A methionine in a loop, flanked by an asparagine and a phenylalanine, was the most distinctive residue of the site studied here. The target was a transposase IS200-like domain-containing protein from Bacteroidota, possibly one domain of it, and the binder was a nanobody. All structures and binding changes came from computer prediction, with nothing measured at the bench.

Target sequence: MSYVKIWLHCVWCVKDRAYHIPHSFRSELLKHFRANTEDKNIHLDFINAHENHVHALINMGKQQNISTIMQYLKGESSFWINSLNMFPYHFTWQDDYYAVSIGQSQVERVRKYIQDQDAHHQRITLDDEIKQLEEKYGFERLKD

Starting nanobody, numbered sequentially rather than by an antibody scheme: EVQLVESGGGLVQAGGSLRLSCVASGISISGHAMAWYRQPPGNERDWVATIKGSLILYADSVKGRFTVSRDNAKNTLYLQMNSLEPEDTATYYCWDNNHRIWGQGTLVTVSS

Computed backbone of the complex, before any changes:
Amino acid sequence: MSYVKIWLHCVWCVKDRAYHIPHSFRSELLKHFRANTEDKNIHLDFINAHENHVHALINMGKQQNISTIMQYLKGESSFWINSLNMFPYHFTWQDDYYAVSIGQSQVERVRKYIQDQDAHHQRITLDDEIKQLEEKYGFERLKD
Amino acid sequence: EVQLVESGGGLVQAGGSLRLSCVASGISISGHAMAWYRQPPGNERDWVATIKGSLILYADSVKGRFTVSRDNAKNTLYLQMNSLEPEDTATYYCWDNNHRIWGQGTLVTVSS
């Protein structure tokens, strides 16, 4: 049996910023992600949610790919959320997501960053956080 | 006209209990997905509990202290609130997902 370590830091956002995740619902959402990833044999090291986005640290297996993992996380969770029929709006994630590979030496730092999400958002906005991620990992949105 | 009317709020000391009622008129709530939300002073409306069929979900902060129930014959949704804490102070709203309507809210004040 092969042993593969591919660490990914993933971020995805709600589609409409006016329809955020209620604060008191975040615990249920995180429990759902953990149960679903366990059922799908996705190694979810850590996950945390804020009002309009989610961060996950994933150890991807050799038989997995990022598009399938994100389908299991985003597609399934939005279906589940809407099946509860408890929100005054239809919940949808943004189509796009961020997923970047990280080295083993950075895993603990990224885990702590994800754990401290509430502290980060007292100091910076989501737009600022996305800009920082784009600069750190050397990608940019299509323009021009 | 379809409406939801909450009642049962008031002033209560910490450790006390209250039962909120949400009476529907103009619709039957039988089989509807419904929820309780609350809005603390100066804060956003936040989720408290949901009832959909046999499924009942609670926010962690109220689990074990609050109980949702429904009486279809009286067309009423209830929220039994026990072991109240000052942090439970808020205006409480019921929400009917099938008609996408809120009640007017009932104020609960928990003094220490």
């Amino acid at each position: 049996m092969s042993y593969v370590k591919i660490w990914l830091h993933c971020v995805w956002c709600v589609k409409d910023r006016a329809y955020h995740i209620p604060h008191s619902f975040r615990s249920e959402l995180l429990k759902h992600f953990r149960a679903n990833t366990e059922d799908k044999n996705i190694h979810l090291d850590f996950i945390n949610a804020h009002e309009n986005h989610v961060h996950a640290l994933i150890n991807m297996g050799k038989q997995q790919n990022i598009s399938t993992i994100m389908q299991y996380l985003k597609g399934e969770s939005s279906f589940w959320i809407n099946s509860l029929n408890m929100f005054p709006y239809h919940f949808t994630w943004q189509d796009d997501y961020y997923a970047v590979s990280i080295g083993q030496s950075q895993v603990e730092r990224v885990r702590k960053y994800i754990q401290d999400q509430d502290a980060h958002h007292q100091r910076i906005t989501l737009d600022d956080e996305i800009k920082q991620l784009e600069e750190k990992y050397g990608f940019e949105r299509l323009k021009d | 006209e379809v409406q939801l009317v909450e009642s049962g709020g008031g002033l209560v000391q910490a450790g006390g209990s209250l039962r909120l009622s949400c009476v529907a008129s103009g619709i039957s709530i039988s089989g509807h997905a419904m929820a309780w939300y609350r809005q603390p002073p100066g804060n956003e409306r936040d989720w408290v509990a949901t009832i959909k069929g046999s499924l009942i979900l609670y926010a962690d902060s109220v689990k074990g202290r609050f109980t949702v129930s429904r009486d279809n014959a009286k067309n009423t949704l209830y929220l039994q609130m026990n072991s109240l804490e000052p942090e439970d102070t808020a205006t409480y709203y019921c929400w009917d997902n099938n008609h996408r309507i809120w009640g007017q809210g009932t104020l609960v004040t928990v003094s220490s």

The methionine, Met86, lay in the target's Asn85–Tyr89 loop, just after the helical Ser83 and Leu84. Another helical stretch, His23 to Lys31, formed the other side of the site. The nanobody's Trp47 touched both sides, with its CDRs mainly facing the loop and its framework the helix. Each mutant was compared with the parent sequence, the best design up to that point.

## Mutant 1: Leu57Met

The model suggested that Leu57Met enhanced recognition of the target. In CDR2, leucine had rested against the target's Leu84. Methionine kept that contact and also reached Glu28, probably because its unbranched chain is longer and more flexible. The swap entered the parent sequence.

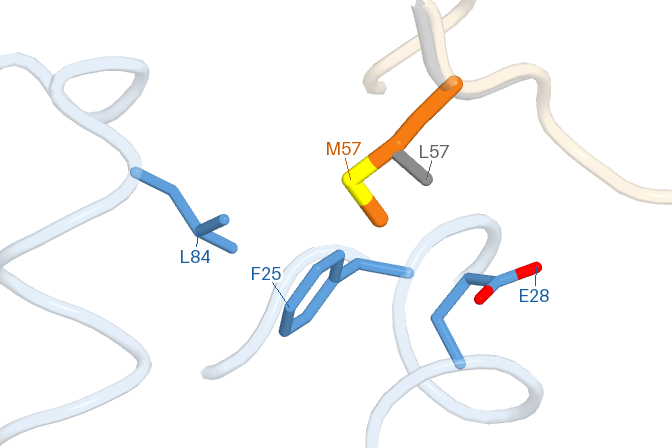
Leu57Met is shown with target Phe25, Glu28 and Leu84, the old side chain in gray, the new in orange and target residues in blue. Dashes in these pictures mark polar contacts in a single prediction; the text goes by what most predictions agree on, which may be fewer bonds.

## Mutant 2: Lys52Leu + Leu55Ala

For Lys52Leu + Leu55Ala, predicted binding deteriorated sharply. Lys52 in CDR2 had hydrogen-bonded to the target's Ser83 backbone and lain against Asn85, while Leu55 had grazed Leu84. The mutant could not be placed reliably on the target. Leucine's side chain cannot hydrogen-bond, a plausible cause, although the swaps were not separated. Neither was kept.

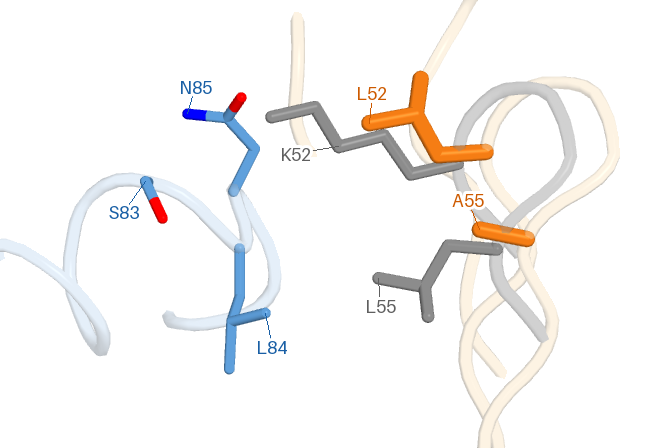
Lys52Leu + Leu55Ala is laid onto the earlier pose, beside target Ser83, Leu84 and Asn85.

## Mutant 3: Arg100Lys

According to the prediction, Arg100Lys left the binder about as good at holding the target. The CDR3 arginine had hydrogen-bonded to the target's Pro88 backbone, whereas the shorter lysine found no lasting partner. Meanwhile, the binder's Trp47 gained a backbone hydrogen bond to target Ser24. Either the arginine's bond mattered little or the changes offset each other. Arginine stayed.

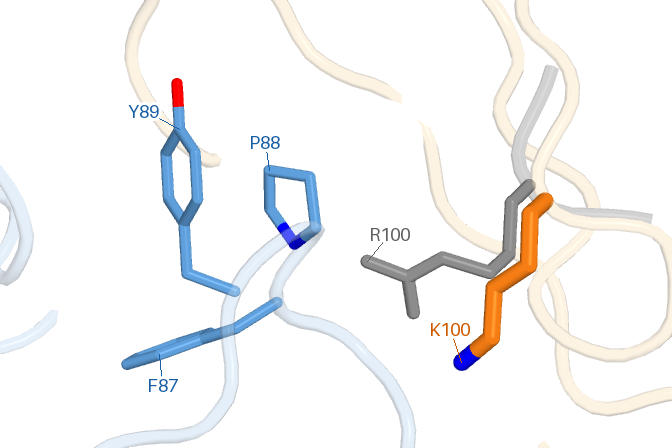
Arg100Lys is shown near target Phe87, Pro88 and Tyr89.

## Mutant 4: Lys52Gly + Leu55Phe

With Lys52Gly + Leu55Phe, computed affinity went far down. The larger phenylalanine settled against the target's Leu84, but glycine lost the lysine's contacts with Ser83 and Asn85. Added nonpolar contact apparently could not replace the polar link, though phenylalanine may have carried its own cost. The parent sequence stood.

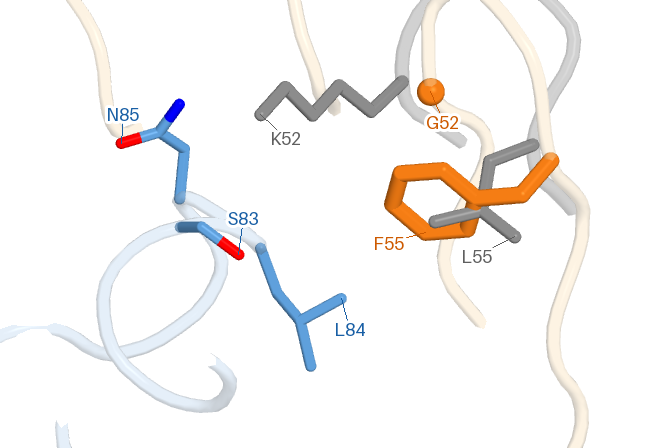
Lys52Gly + Leu55Phe is shown with target Ser83, Leu84 and Asn85.

## Mutant 5: Ala59Gly

When it came to Ala59Gly, modelled binding got worse. Both residues at this CDR2 position only brushed the target's Ser24. However, the binder's Trp47 lost contact with Glu28, and its Asp60 lost a salt bridge to Lys31. Glycine's flexibility may have loosened the segment facing the helix. The swap was dropped.

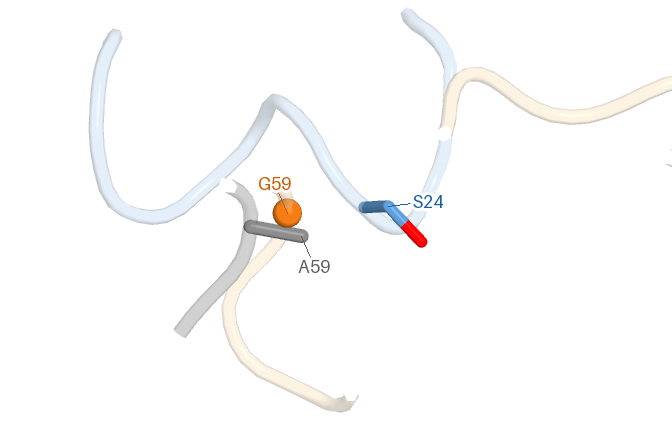
Ala59Gly is shown beside target Ser24.

## Mutant 6: Thr50Ser

The model indicated that Thr50Ser improved recognition. Serine, one methyl group smaller, still lay against the target's Met86, and the binder's Trp47 gained the backbone hydrogen bond to Ser24. A smaller CDR2 residue may have let the surfaces settle together, although the same bond had appeared in mutant 3 without a net gain. Ser50 joined the parent sequence.

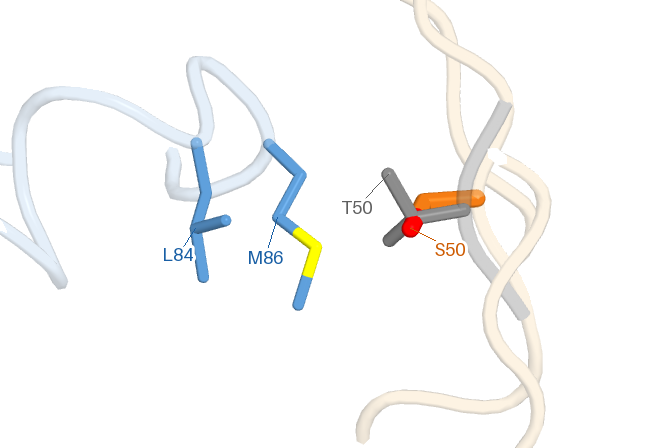
Thr50Ser is shown with target Leu84 and Met86.

## Mutant 7: Ser54Ala

For Ser54Ala, predicted binding persisted essentially unchanged. Neither residue at this CDR2 position made steady contact with the target, so the hydroxyl seemed dispensable. The binder's Lys52 gained a hydrogen bond to target Asn85, without evident benefit. Serine was retained.

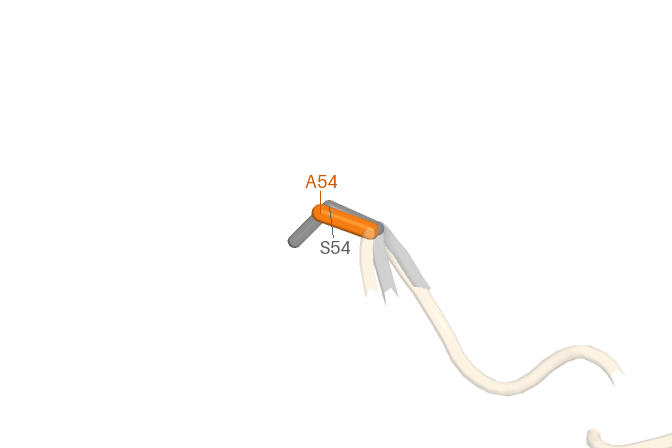
Ser54Ala is shown with no target residue close enough to draw.

## Mutant 8: Ala33Val + Asn97Thr

By the prediction, Ala33Val + Asn97Thr made the binder much worse at holding the target. Ala33 in CDR1 and Asn97 in CDR3 had both lain against the target's Asn85. Valine touched Met86 instead, while threonine stayed on Asn85 and hydrogen-bonded to its backbone. The binder also lost the Trp47 backbone bond to Ser24 and the packing of Lys52 against Asn85. The branched side chains may have crowded the loop, and the pair was discarded.

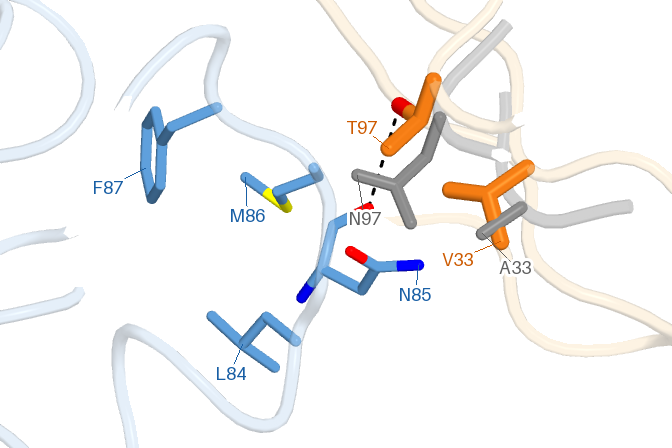
Ala33Val + Asn97Thr is shown with target Leu84, Asn85, Met86 and Phe87.

## Mutant 9: His32Asn + Ala59Pro

With His32Asn + Ala59Pro, computed affinity went up. Position 32 in CDR1 had no steady target contact before or after. Proline packed against the target's Ser24, which alanine had only brushed, and its ring may also have stiffened the backbone. That made proline the likelier contributor, though this mutant could not prove it. Both swaps were carried forward.

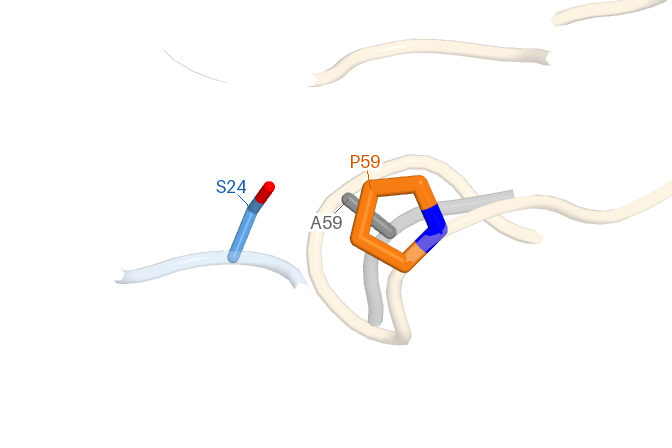
Ala59Pro is shown beside target Ser24.

## Mutant 10: Tyr58Pro

As for Tyr58Pro, modelled binding got far worse. The CDR2 tyrosine had only skimmed the target's Glu28, yet with proline no dependable binding arrangement emerged. So light a contact hardly explained the loss. Proline, which lacks a backbone NH, more probably distorted the binder's own strand. Tyrosine stayed.

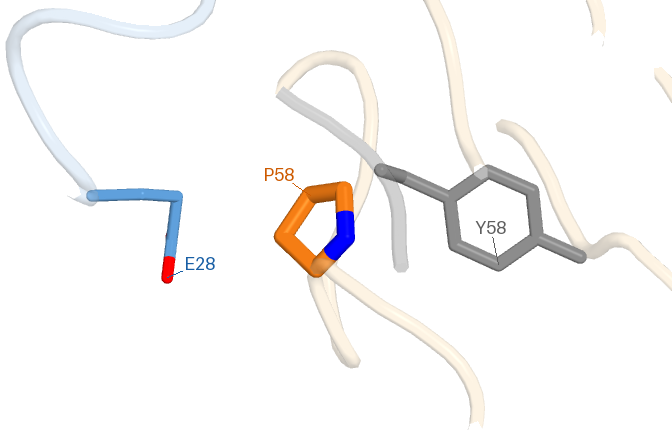
Tyr58Pro is shown near target Glu28.

## Mutant 11: Pro59Leu

The model suggested that Pro59Leu greatly hindered recognition. Leucine still packed against the target's Ser24, and the binder even gained Lys52 contact with Leu84 and a hydrogen bond from Asn97 to the Asn85 backbone. The contacts therefore did not explain the result, and proline's compactness or rigidity may have been what counted. Proline remained.

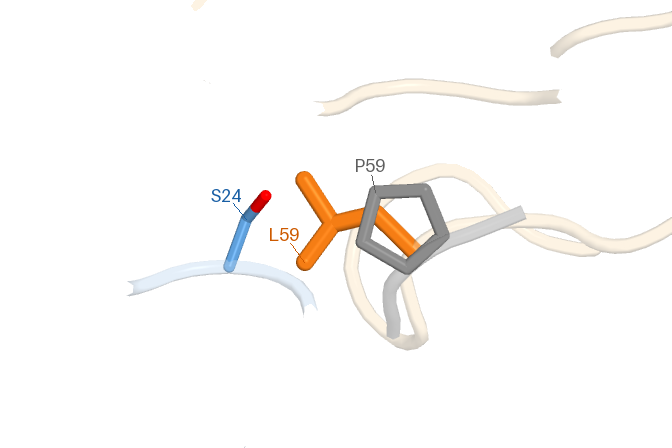
Pro59Leu is shown beside target Ser24.

## Mutant 12: Ser50Gly + Lys52Ser

For Ser50Gly + Lys52Ser, predicted binding held roughly level. Glycine kept only a faint touch on the target's Met86, while the binder's Leu55 and Met57 now packed against it. Ser52 replaced the lysine's bonds to Ser83 and Asn85 with one to the Leu84 backbone. Binder Trp47 lost Glu28, and Trp95 lost Phe87. A different polar link at position 52 thus seemed workable, at least alongside Gly50, but the parent sequence was kept.

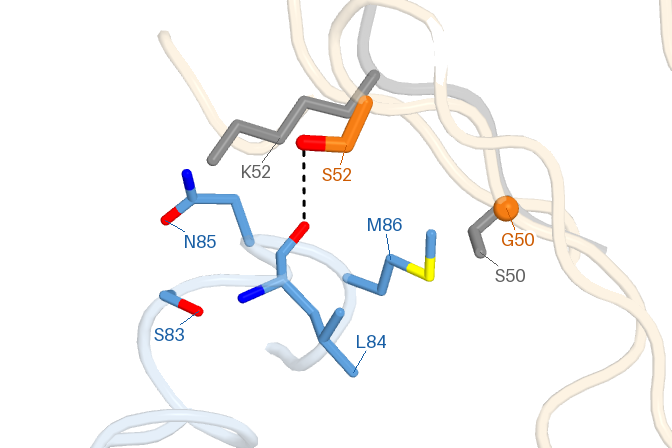
Ser50Gly + Lys52Ser is shown with target Ser83, Leu84, Asn85 and Met86.

## Mutant 13: Pro59Lys

According to the prediction, Pro59Lys made the binder worse at holding the target. Proline's packing against the target's Ser24 disappeared, lysine found no stable partner, and the nanobody docked differently. A long, charged chain appeared ill suited to this close approach to the helix. It was not adopted.

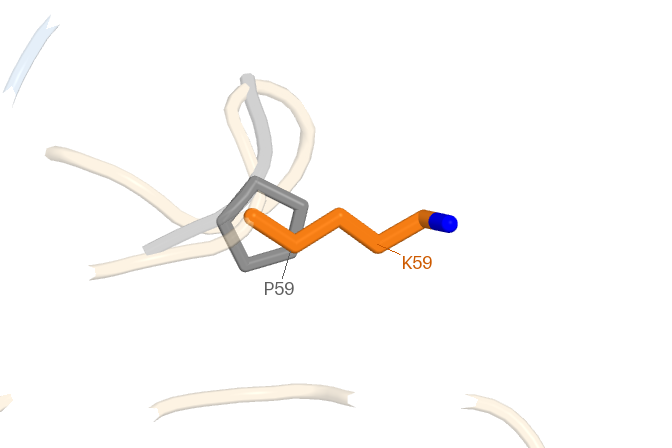
Pro59Lys is shown with the old binder laid onto the new pose and no target residue close enough to draw.

## Mutant 14: Tyr58Phe

With Tyr58Phe, computed affinity was about flat. Phenylalanine skimmed the target's Glu28 just as tyrosine had. The hydroxyl evidently added little, which fitted the idea that proline had failed here by disturbing the binder's structure. The parent sequence kept tyrosine.

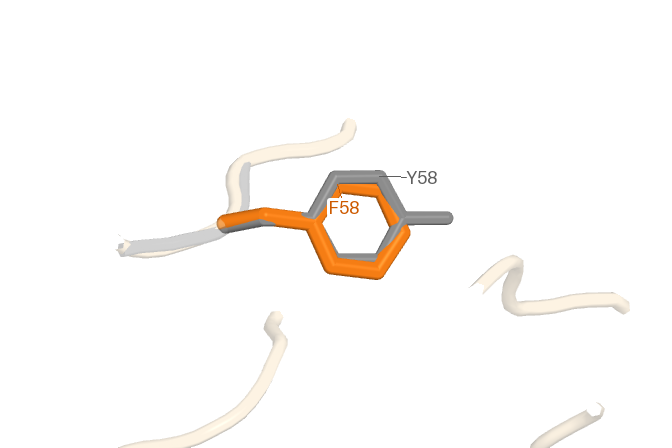
Tyr58Phe is shown with no target residue close enough to draw.

## Mutant 15: Ser50Thr + Pro59Ala

Turning to Ser50Thr + Pro59Ala, modelled binding got much worse. Threonine still lay against the target's Met86, but alanine only brushed Ser24, and the binder's Trp47 lost its backbone bond to that residue. Undoing both earlier swaps supported their joint value and showed that Asn32 could not sustain the predicted gains without them. Ser50 and Pro59 stayed.

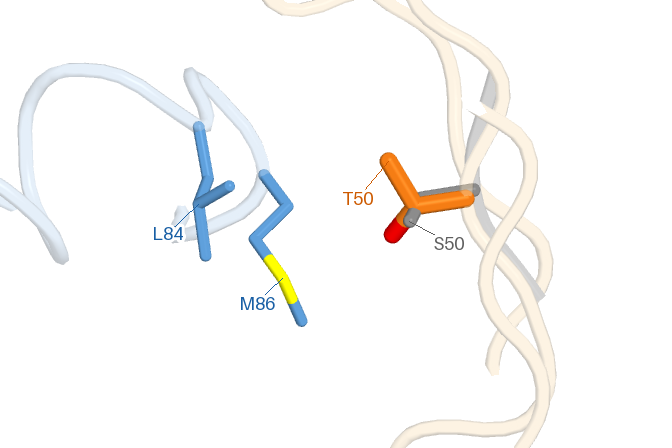
Ser50Thr is shown with target Leu84 and Met86.

## Mutant 16: Lys52Val

The model indicated that Lys52Val severely hindered recognition. Valine lost the hydrogen bonds to the target's Ser83 backbone and Asn85, and merely grazed Leu84 and Asn85. Binder Met57 also lost Leu84, and Trp95 lost Phe87. This swap isolated position 52 and, together with the leucine, glycine and serine mutants, suggested that a hydrogen-bonding side chain was needed there. Lysine was retained.

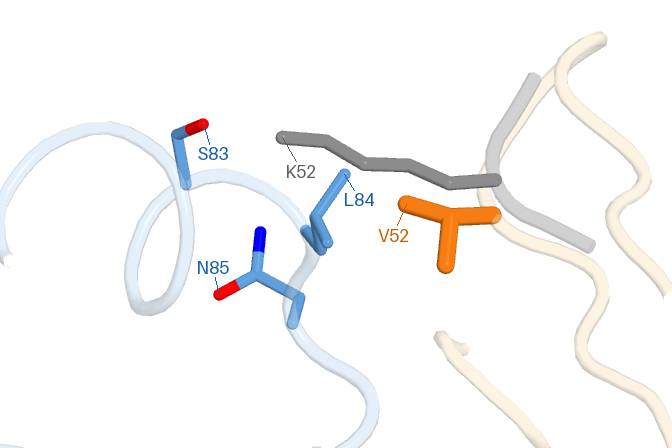
Lys52Val is shown with target Ser83, Leu84 and Asn85.

## Mutant 17: Leu55Pro + Trp95Asn

For Leu55Pro + Trp95Asn, predicted binding deteriorated steeply. Trp95 in CDR3 had packed against the target's Phe87 and Pro88, and Leu55 had grazed Leu84. Neither replacement held a steady contact. The binder's Asn97 traded its packing on Asn85 for hydrogen bonds to Asn85 and the Phe87 backbone. These apparently could not replace a broad aromatic surface, though proline may also have bent CDR2. Neither swap was kept.

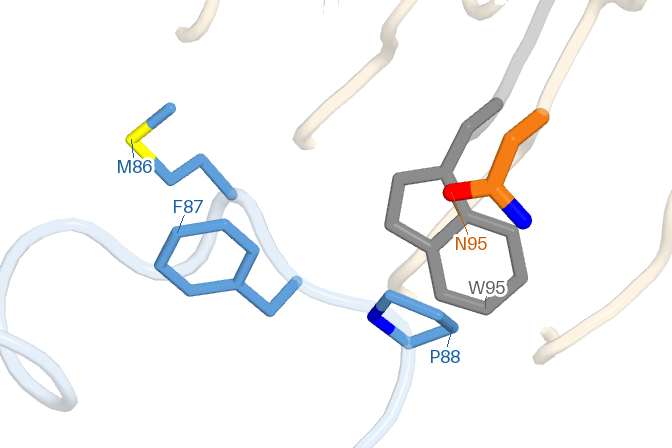
Trp95Asn is shown with target Met86, Phe87 and Pro88.

## What the target asked of a binder

The best design was mutant 9, carrying His32Asn + Thr50Ser + Leu57Met + Ala59Pro. Its interface was modelled with confidence, and it was predicted to bind far better than the starting nanobody.

Final sequence: EVQLVESGGGLVQAGGSLRLSCVASGISISGNAMAWYRQPPGNERDWVASIKGSLIMYPDSVKGRFTVSRDNAKNTLYLQMNSLEPEDTATYYCWDNNHRIWGQGTLVTVSS

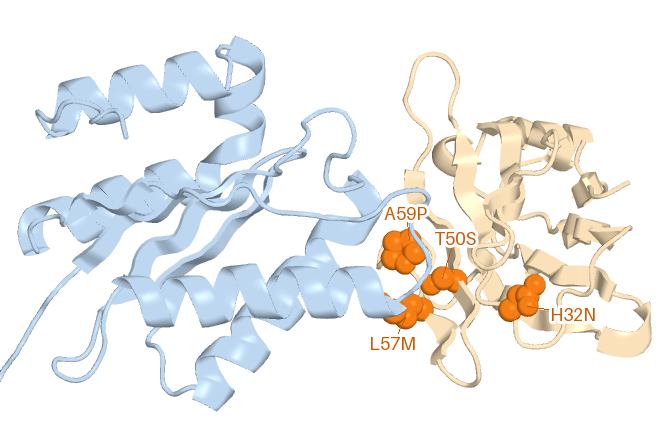
The whole final complex is shown with the target in pale blue, the binder in pale orange and side chains that differ from the start as orange spheres.

Along the target's loop, the predictions favored a small serine at binder position 50 against Met86, and a hydrogen-bond donor at 52, where lysine reached Ser83 and Asn85. They preferred methionine to leucine at 57, beside Leu84. Evidence from paired swaps also supported keeping Ala33 and Asn97 against Asn85, and Trp95 on Phe87 and Pro88.

Along the helix, they favored a compact, rigid proline at 59 against Ser24, next to either tyrosine or phenylalanine at 58. The framework supplied the rest of the modelled interface, though its residues were never swapped. Trp47 spanned Ser24, Phe25, Glu28 and Met86, while Asp46 bonded to His23 and Ser24. Asp60 and Lys63 formed salt bridges with Lys31 and Glu28, respectively. Tyr37 bonded to the Met86 backbone, Glu44 bonded to His20, and Trp102 lay on Pro88.

The predictions disfavored nonpolar residues at 52, proline at 58, and glycine, leucine or lysine at 59. They also weighed against adding branched residues at 33 and 97 together, or pairing proline at 55 with the loss of Trp95. Extra contacts alone did not ensure better predicted binding, and the favored side chains were those that appeared to fit closely while preserving the hold on both loop and helix.